# A nanobody against PilZ, replacement by replacement

The starting design is a nanobody that meets the pilus assembly protein PilZ from Halomonadaceae with all three CDR loops and part of its framework. A structure prediction model supplies every structure and outcome here, so real binding may differ.

Target: MTGDSMRDTSEKRDFIRMHVDTVIELFEDGSDQRMEGRCVDLSATGMAVEMERELAEGQRVHTSLPSNNPDFPPFETVSSVLRSEPIEGGRWRVGLRIEEVKR

Starting nanobody: QVQLVESGGGLVQAGGSLRLSCAASGFTGYILSTHWYRQAPGKEREWVAAINVILDLTHYADSVKGRFTISRDNAKNTVYLQMNSLKPEDTAVYYCNVLLVTGRGLLEDYWGQGTQVTVSS

Modelled complex:
């Protein structure tokens, strides 16, 4: 289930990706190992992250994008891995589905 | 209930300027980002610009970069799109989309009704 399947039936629920380029921290559910990547796309239902390794499809991950606005907390999620694709330089583009935005 | 009120559209000569507004009210939680989209007759809706409150970042489509500026007034929960050096190709219905984080931590988006911008040559 992704936001893409909702687009065809409701124009008002179509989520367009915002192109960003910012540091994102991740860790796999149940791990205290922090990973770092670059968030390159963000939407209501997902994000794309470029990073040094692939993640397994279905893996739950926690993400944190820092806030530069003092009136707001960091943007933190619990997400799941949709896919990992190799890209230039031995890096990977990891697609995430946002399951929950942490407060 | 969430309300989005778009305004500022109209008819303008090529080379002119307009400022669009998207005012949000009636919600709980907080606004994560606001996006402007446009749709010309017979074309797919296209993304124009965005402002992300958390990242304090603005972004623009290549076709409008340097001509359009997105800004916000947090006190009024209003986002503006200043459109300068307008071209006939900018003719479209402009929509705002507000991405909210609800009190339960869910992302929800809301669309405005659209405002017509017509640029004559």
């Amino acid at each position: 289930m992704t936001g893409d399947s909702m687009r065809d039936t409701s124009e008002k629920r179509d989520f367009i990706r915002m192109h960003v380029d910012t540091v994102i921290e991740l860790f796999e559910d149940g791990s205290d190992q922090r990973m770092e990547g670059r968030c390159v796309d963000l939407s209501a239902t997902g994000m794309a992250v470029e990073m040094e390794r692939e993640l397994a499809e279905g893996q739950r991950v926690h993400t944190s994008l820092p806030s530069n606005n003092p009136d707001f907390p960091p943007f933190e999620t619990v997400s799941s891995v949709l896919r990992s694709e190799p890209i230039e330089g031995g890096r990977w583009r990891v697609g995430l589905r946002i399951e929950e935005v942490k407060r | 209930q969430v309300q989005l009120v778009e305004s500022g559209g109209g008819l303008v000569q090529a080379g002119g300027s307009l400022r669009l507004s998207c005012a949000a009210s009636g919600f709980t939680g907080y606004i994560l980002s606001t996006h402007w989209y446009r749709q010309a007759p017979g074309k797919e809706r296209e993304w124009v610009a965005a402002i992300n409150v958390i990242l304090d970042l603005t972004h623009y489509a290549d076709s409008v970069k340097g001509r359009f500026t997105i800004s916000r007034d947090n006190a009024k929960n209003t986002v503006y799109l200043q459109m300068n050096s307008l071209k006939p190709e900018d003719t479209a219905v402009y929509y705002c989309n507000v991405l909210l984080v609800t009190g339960r931590g869910l992302l929800e988006d809301y669309w405005g009704q659209g405002t017509q911008v017509t640029v004559s040559s």

Numbering is sequential along each chain, not by an antibody scheme. CDR1 rests on target Phe72 and Phe75, while CDR2 runs from target Met18 and Val20 to the Ser67–Asn69 loop. CDR3 covers target Ser43, Ala44 and Val101, and the framework touches target Ile16.

## Around the CDR loops

What happens with Y30R in CDR1 and G105R in CDR3?

The modelled interface improves. Binder Arg30 keeps tyrosine's packing on target Phe72 and adds a hydrogen bond to the target's Arg103 backbone. Binder Arg105 retains glycine's backbone bond with target Val101, and now also packs there and bonds to the target's Lys102 backbone. Either long side chain may be responsible, and both enter the running best.

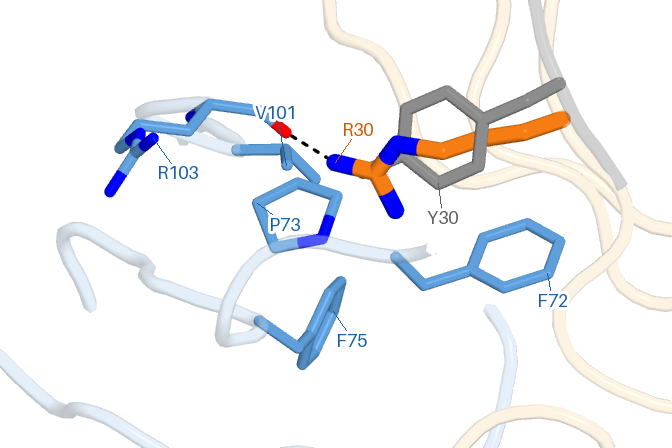
Y30R near target Phe72 and Arg103, with the old side chain gray, the new one orange and target residues blue. Throughout, dashed lines are the polar contacts of just the one model drawn; the description keeps to bonds found in a majority of the models.

How does a variant with H59N in CDR2 and L99Y in CDR3 fare?

It is predicted to be very damaging, and the model cannot place it reliably. In the running best, binder His59 only grazes target His19, while binder Leu99 packs on target Leu42, Ser43 and Ala44. Tyrosine may be too bulky there, though H59N could contribute.

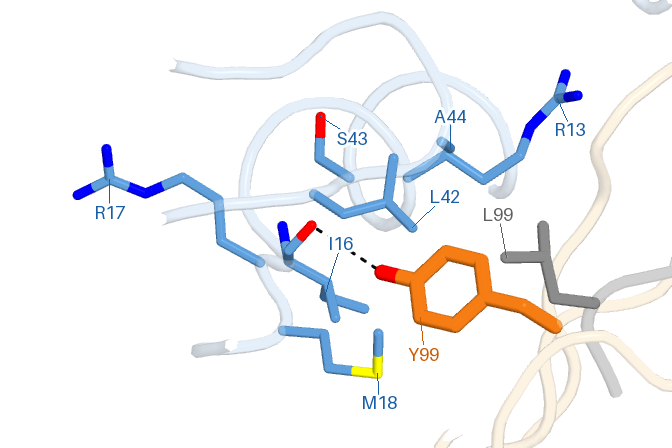
L99Y beside target Leu42, Ser43 and Ala44.

What about D56L in CDR2 with D109E in CDR3?

Predicted affinity is higher, and both replacements are kept. Binder Asp56 has no steady partner, whereas leucine packs on target Asn68 and Asn69. Binder Asp109 touches target Ile16 and Ala44. The longer glutamate packs on target Phe15 and Ile16 and hydrogen-bonds to the latter's backbone.

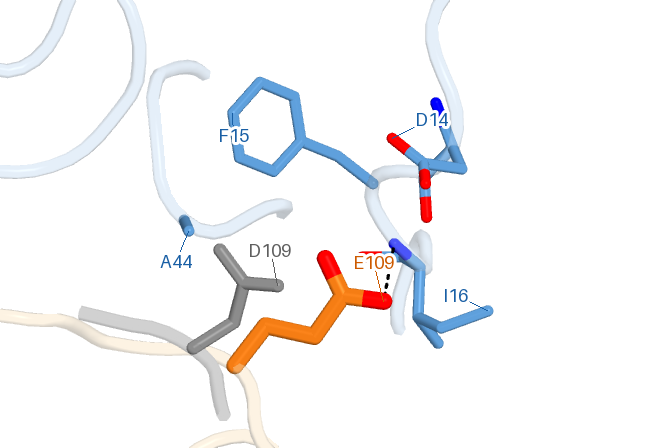
D109E beside target Phe15, Ile16 and Ala44.

What follows from I31V in CDR1 plus L99G?

The pair is expected to hurt badly, leaving no trustworthy pose. Binder Ile31 merely brushes target Phe72, so the likelier cause is losing binder Leu99's side chain against target Leu42, Ser43 and Ala44.

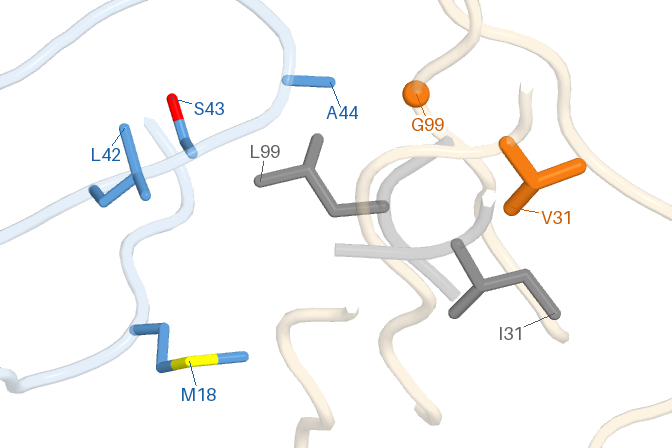
L99G and I31V, with target Met18, Leu42, Ser43 and Ala44.

## The CDR2 tip and the CDR3 flank

What do the tyrosines of L56Y and R105Y do?

The variant is predicted to bind far more weakly, and its placement is uncertain. It replaces binder Leu56, which lies on target Asn68 and Asn69, and binder Arg105, which reaches target Lys102 and Arg103. Rigid rings may suit these sites poorly, but their effects cannot be separated.

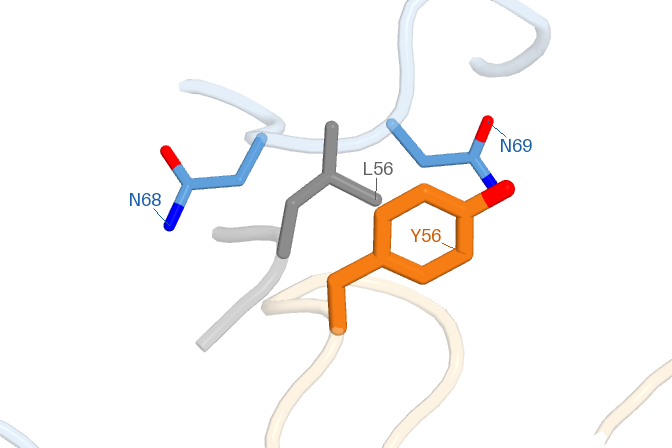
L56Y beside target Asn68 and Asn69.

Does swapping isomers, with I31L and L56I, matter?

The modelled interface deteriorates. Binder residue 31 still grazes target Phe72, and residue 56 still packs on target Asn68 and Asn69. Nearby, binder Asn52 loses its bond to the target's His19 backbone and binder Leu55 leaves target Val20, so altered branching may unsettle CDR2.

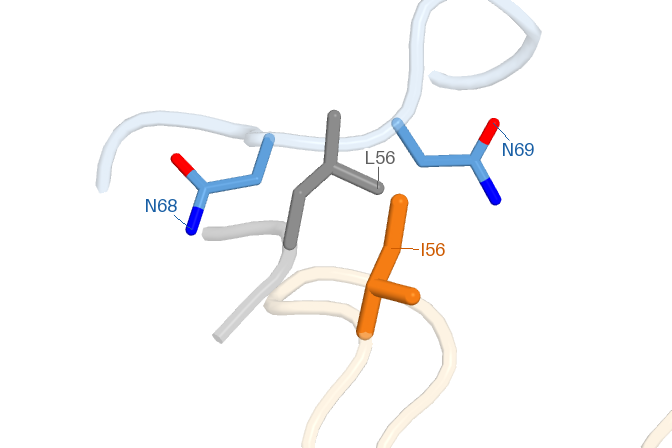
L56I beside target Asn68 and Asn69.

What comes of the shorter residues in L56G and E109D?

Predicted affinity is much lower. Binder Gly56 loses leucine's hold on target Asn68 and Asn69. Binder Asp109 gives up glutamate's contacts with target Phe15 and Ile16 and only skims target Ala44. Both seem to lack the reach.

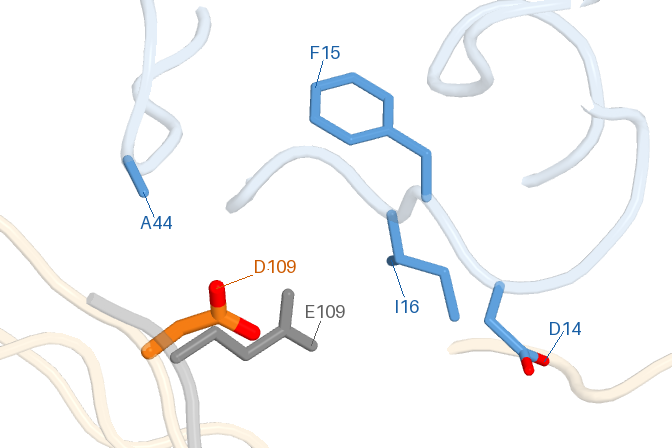
E109D near target Phe15, Ile16 and Ala44.

And if R105G and E109D restore the starting CDR3?

This is expected to hurt, and the pose moves. Binder Gly105 trades arginine's contacts with target Lys102 and Arg103 for a backbone bond to target Val101. Binder Asp109 sits on target Ala44 instead of Phe15 and Ile16. At least one of the longer side chains evidently contributes.

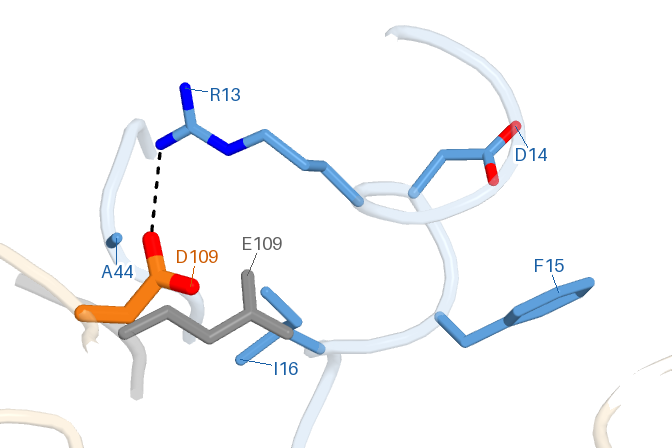
E109D among target Arg13, Phe15, Ile16 and Ala44.

How does L56G fare alongside E109I?

The combination is predicted to be severely damaging, with no dependable pose. Glycine removes the side chain that meets target Asn68 and Asn69, and isoleucine's side chain cannot make glutamate's hydrogen bond to the target's Ile16 backbone.

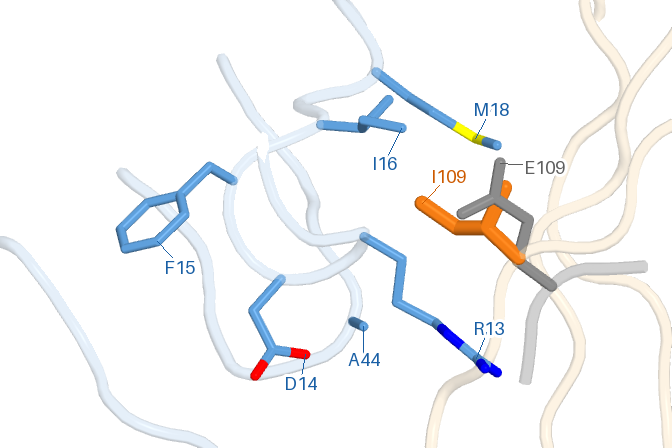
E109I near target Arg13, Phe15 and Ile16.

What does L56G do alone?

Predicted affinity falls sharply. Binder residue 56 no longer rests on target Asn68 and Asn69, and binder Asn52 loses its bond to target His19. Lost packing and a more flexible loop are plausible causes. This replacement could by itself account for the earlier Gly56 outcomes, so those say little about position 109.

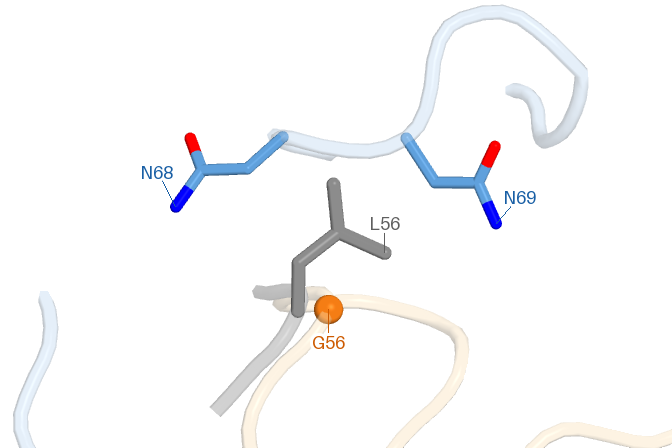
L56G beside target Asn68 and Asn69.

## CDR1, CDR2 and the target's phenylalanines

What is the effect of R30Y with L32F in CDR1?

The variant is predicted to bind more tightly and becomes the running best. Binder Tyr30 stays on target Phe72 but gives up arginine's contacts with target Pro73 and Arg103. Binder Leu32 touches target Phe72 and Phe75, whereas phenylalanine spans target Leu42 and Phe75. Its ring may fill that nonpolar patch better, although it is not tested separately.

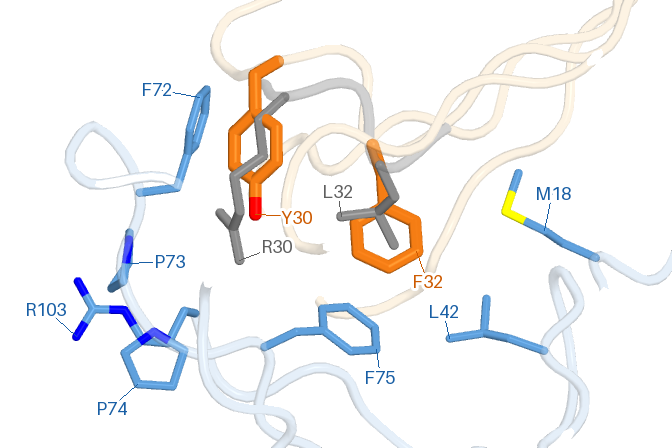
L32F and R30Y near target Leu42, Phe72, Phe75 and Arg103.

What does the added hydroxyl of F32Y do?

It is expected to hurt greatly. Binder Tyr32 keeps target Phe75 and hydrogen-bonds to the target's Ser43 backbone, but leaves target Leu42. The pose shifts, and binder His35 and Tyr37 lose their packing on target Met18 and Ile16, respectively. The new bond apparently does not repay the disruption.

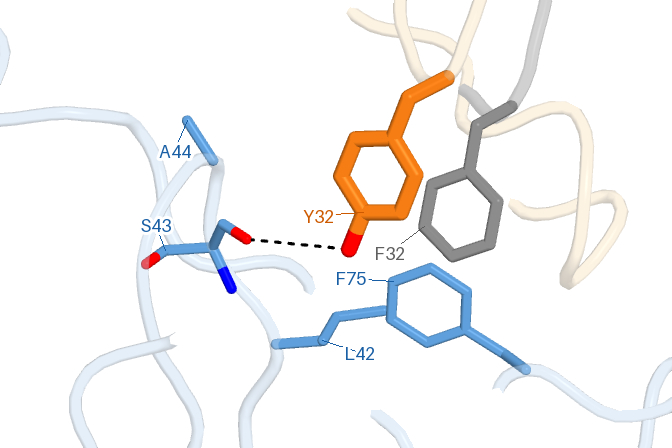
F32Y among target Leu42, Ser43 and Phe75.

How do the polar replacements I54R and L56S fare in CDR2?

Predicted affinity is lower, and the binder repositions. Like isoleucine, binder Arg54 packs on target Phe72 and Phe75, and it also reaches target Pro73 and Arg103. However, its backbone bond to target Asn68 disappears, and binder Ser56 hardly meets target Asn68 and Asn69. A looser grip on that loop may be the cause.

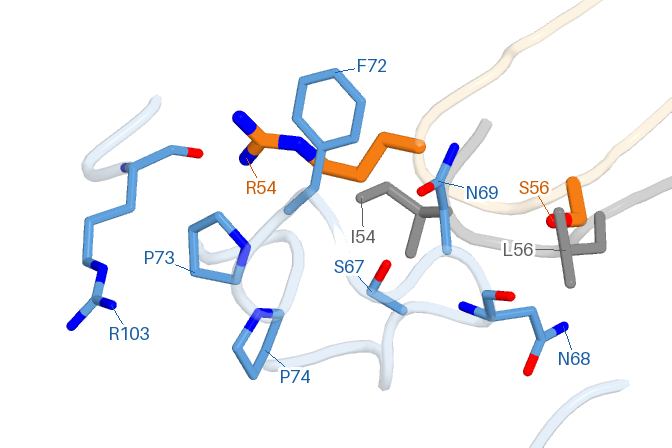
I54R and L56S near target Asn68, Asn69, Phe72 and Arg103.

What about V53W in CDR2?

Tryptophan is predicted to be advantageous and is carried forward. Like valine, binder Trp53 packs on target Phe72 and bonds through its backbone to target Asn69, so its own contacts do not explain the gain. The pose shifts, bringing binder Tyr30 onto target Pro73 and binder Phe32 onto target Ser43. The broader ring may also cover target Phe72 more fully.

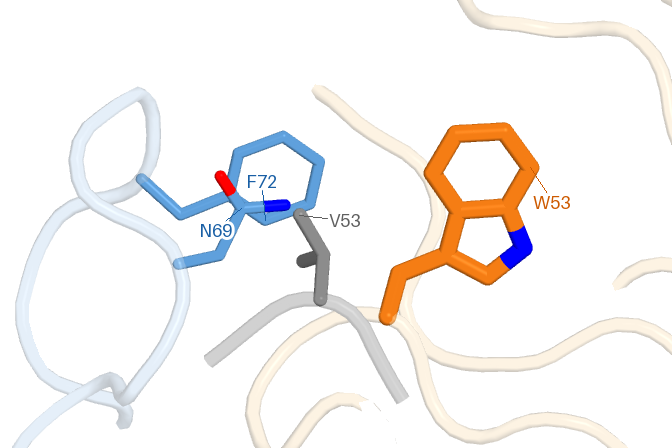
V53W beside target Asn69 and Phe72.

## CDR2 along the target's asparagine loop

What results from I31V with L56P?

The modelled interface deteriorates severely, and no reliable pose emerges. Binder Ile31 has only a glancing contact with target Phe72 to lose. Proline replaces the leucine on target Asn68 and Asn69 and constrains the backbone, possibly distorting CDR2.

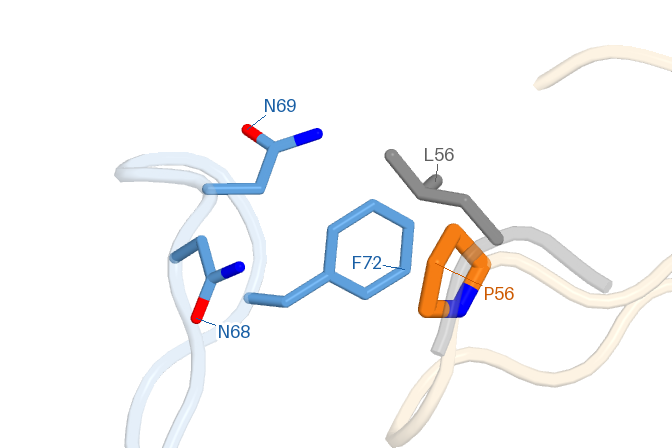
L56P near target Asn68, Asn69 and Phe72.

How does L56Y behave with G103D in CDR3?

The variant is predicted to bind much more weakly. Binder Tyr56 preserves leucine's packing on target Asn68 and Asn69. Binder Gly103 just touches target Arg103, and aspartate finds no steady partner despite its opposite charge. Binder Arg105 exchanges a bond to the target's Glu99 backbone for a salt bridge with target Glu100. These contacts do not explain so large a drop.

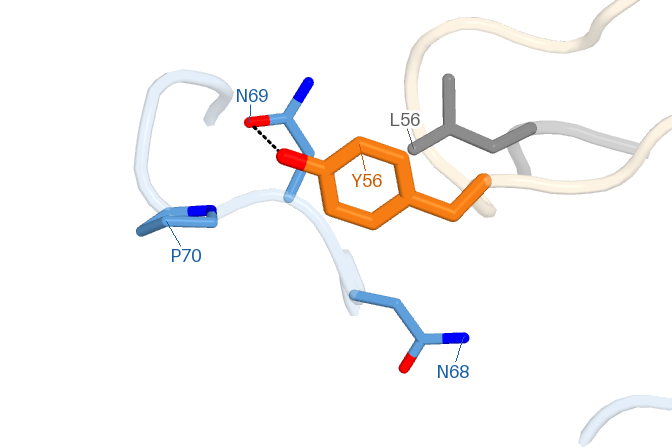
L56Y beside target Asn68, Asn69 and Pro70.

What happens with I54L in CDR2 and L107F in CDR3?

Together they are predicted to be damaging. Binder Leu54 keeps isoleucine's backbone bonds and its packing on target Ser67 and Phe75, but loses target Phe72. Binder Phe107 adds target Thr9 and Phe75 to leucine's partners, Ala44 and Val101. Binder Phe32 leaves target Ser43 and binder Leu99 leaves target Phe15, so the extra bulk may displace its neighbours.

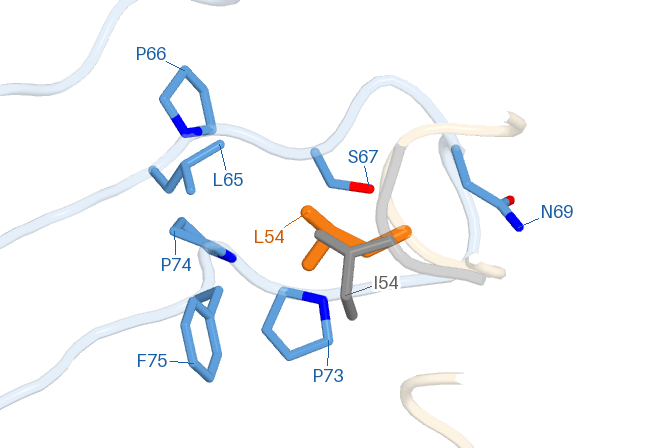
I54L among target Leu65, Ser67, Asn69 and Phe75.

## What this target asks of a binder

The best design overall carries L32F, V53W, D56L, G105R and D109E. Its modelled interface is confident and greatly improved over the start.

Final nanobody: QVQLVESGGGLVQAGGSLRLSCAASGFTGYIFSTHWYRQAPGKEREWVAAINWILLLTHYADSVKGRFTISRDNAKNTVYLQMNSLKPEDTAVYYCNVLLVTGRRLLEEYWGQGTQVTVSS

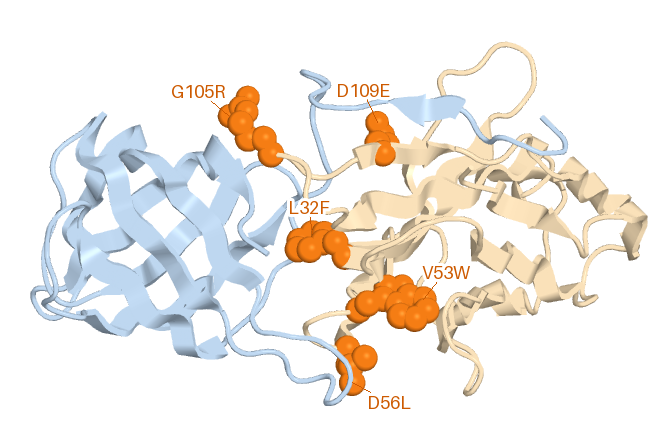
The final complex, with the target pale blue, the binder pale orange and side chains that differ from the start as orange spheres.

The predictions favor nonpolar and aromatic cover for target Leu42, Phe72 and Phe75, supplied by binder Tyr30, Phe32, Trp53 and Ile54. They favor a CDR2 backbone bonded to the target's Ser67–Asn69 loop, with binder Leu55 on target Val20, Thr22 and Leu65, and binder Leu56 on the asparagines.

In CDR3, they favor leucines at 99 and 107 against target Ala44, flanked by long, charged side chains. Binder Arg105 reaches target Glu99–Val101, and binder Glu109 forms a salt bridge with target Arg13.

The clearest things to avoid are glycine at binder position 56 and tyrosine at 32. Other substitutes for Leu56, and replacements of Ile54 or Leu99, are also disfavored, though only tested in pairs. An added hydrogen bond or contact is not expected to help if it costs the surrounding fit.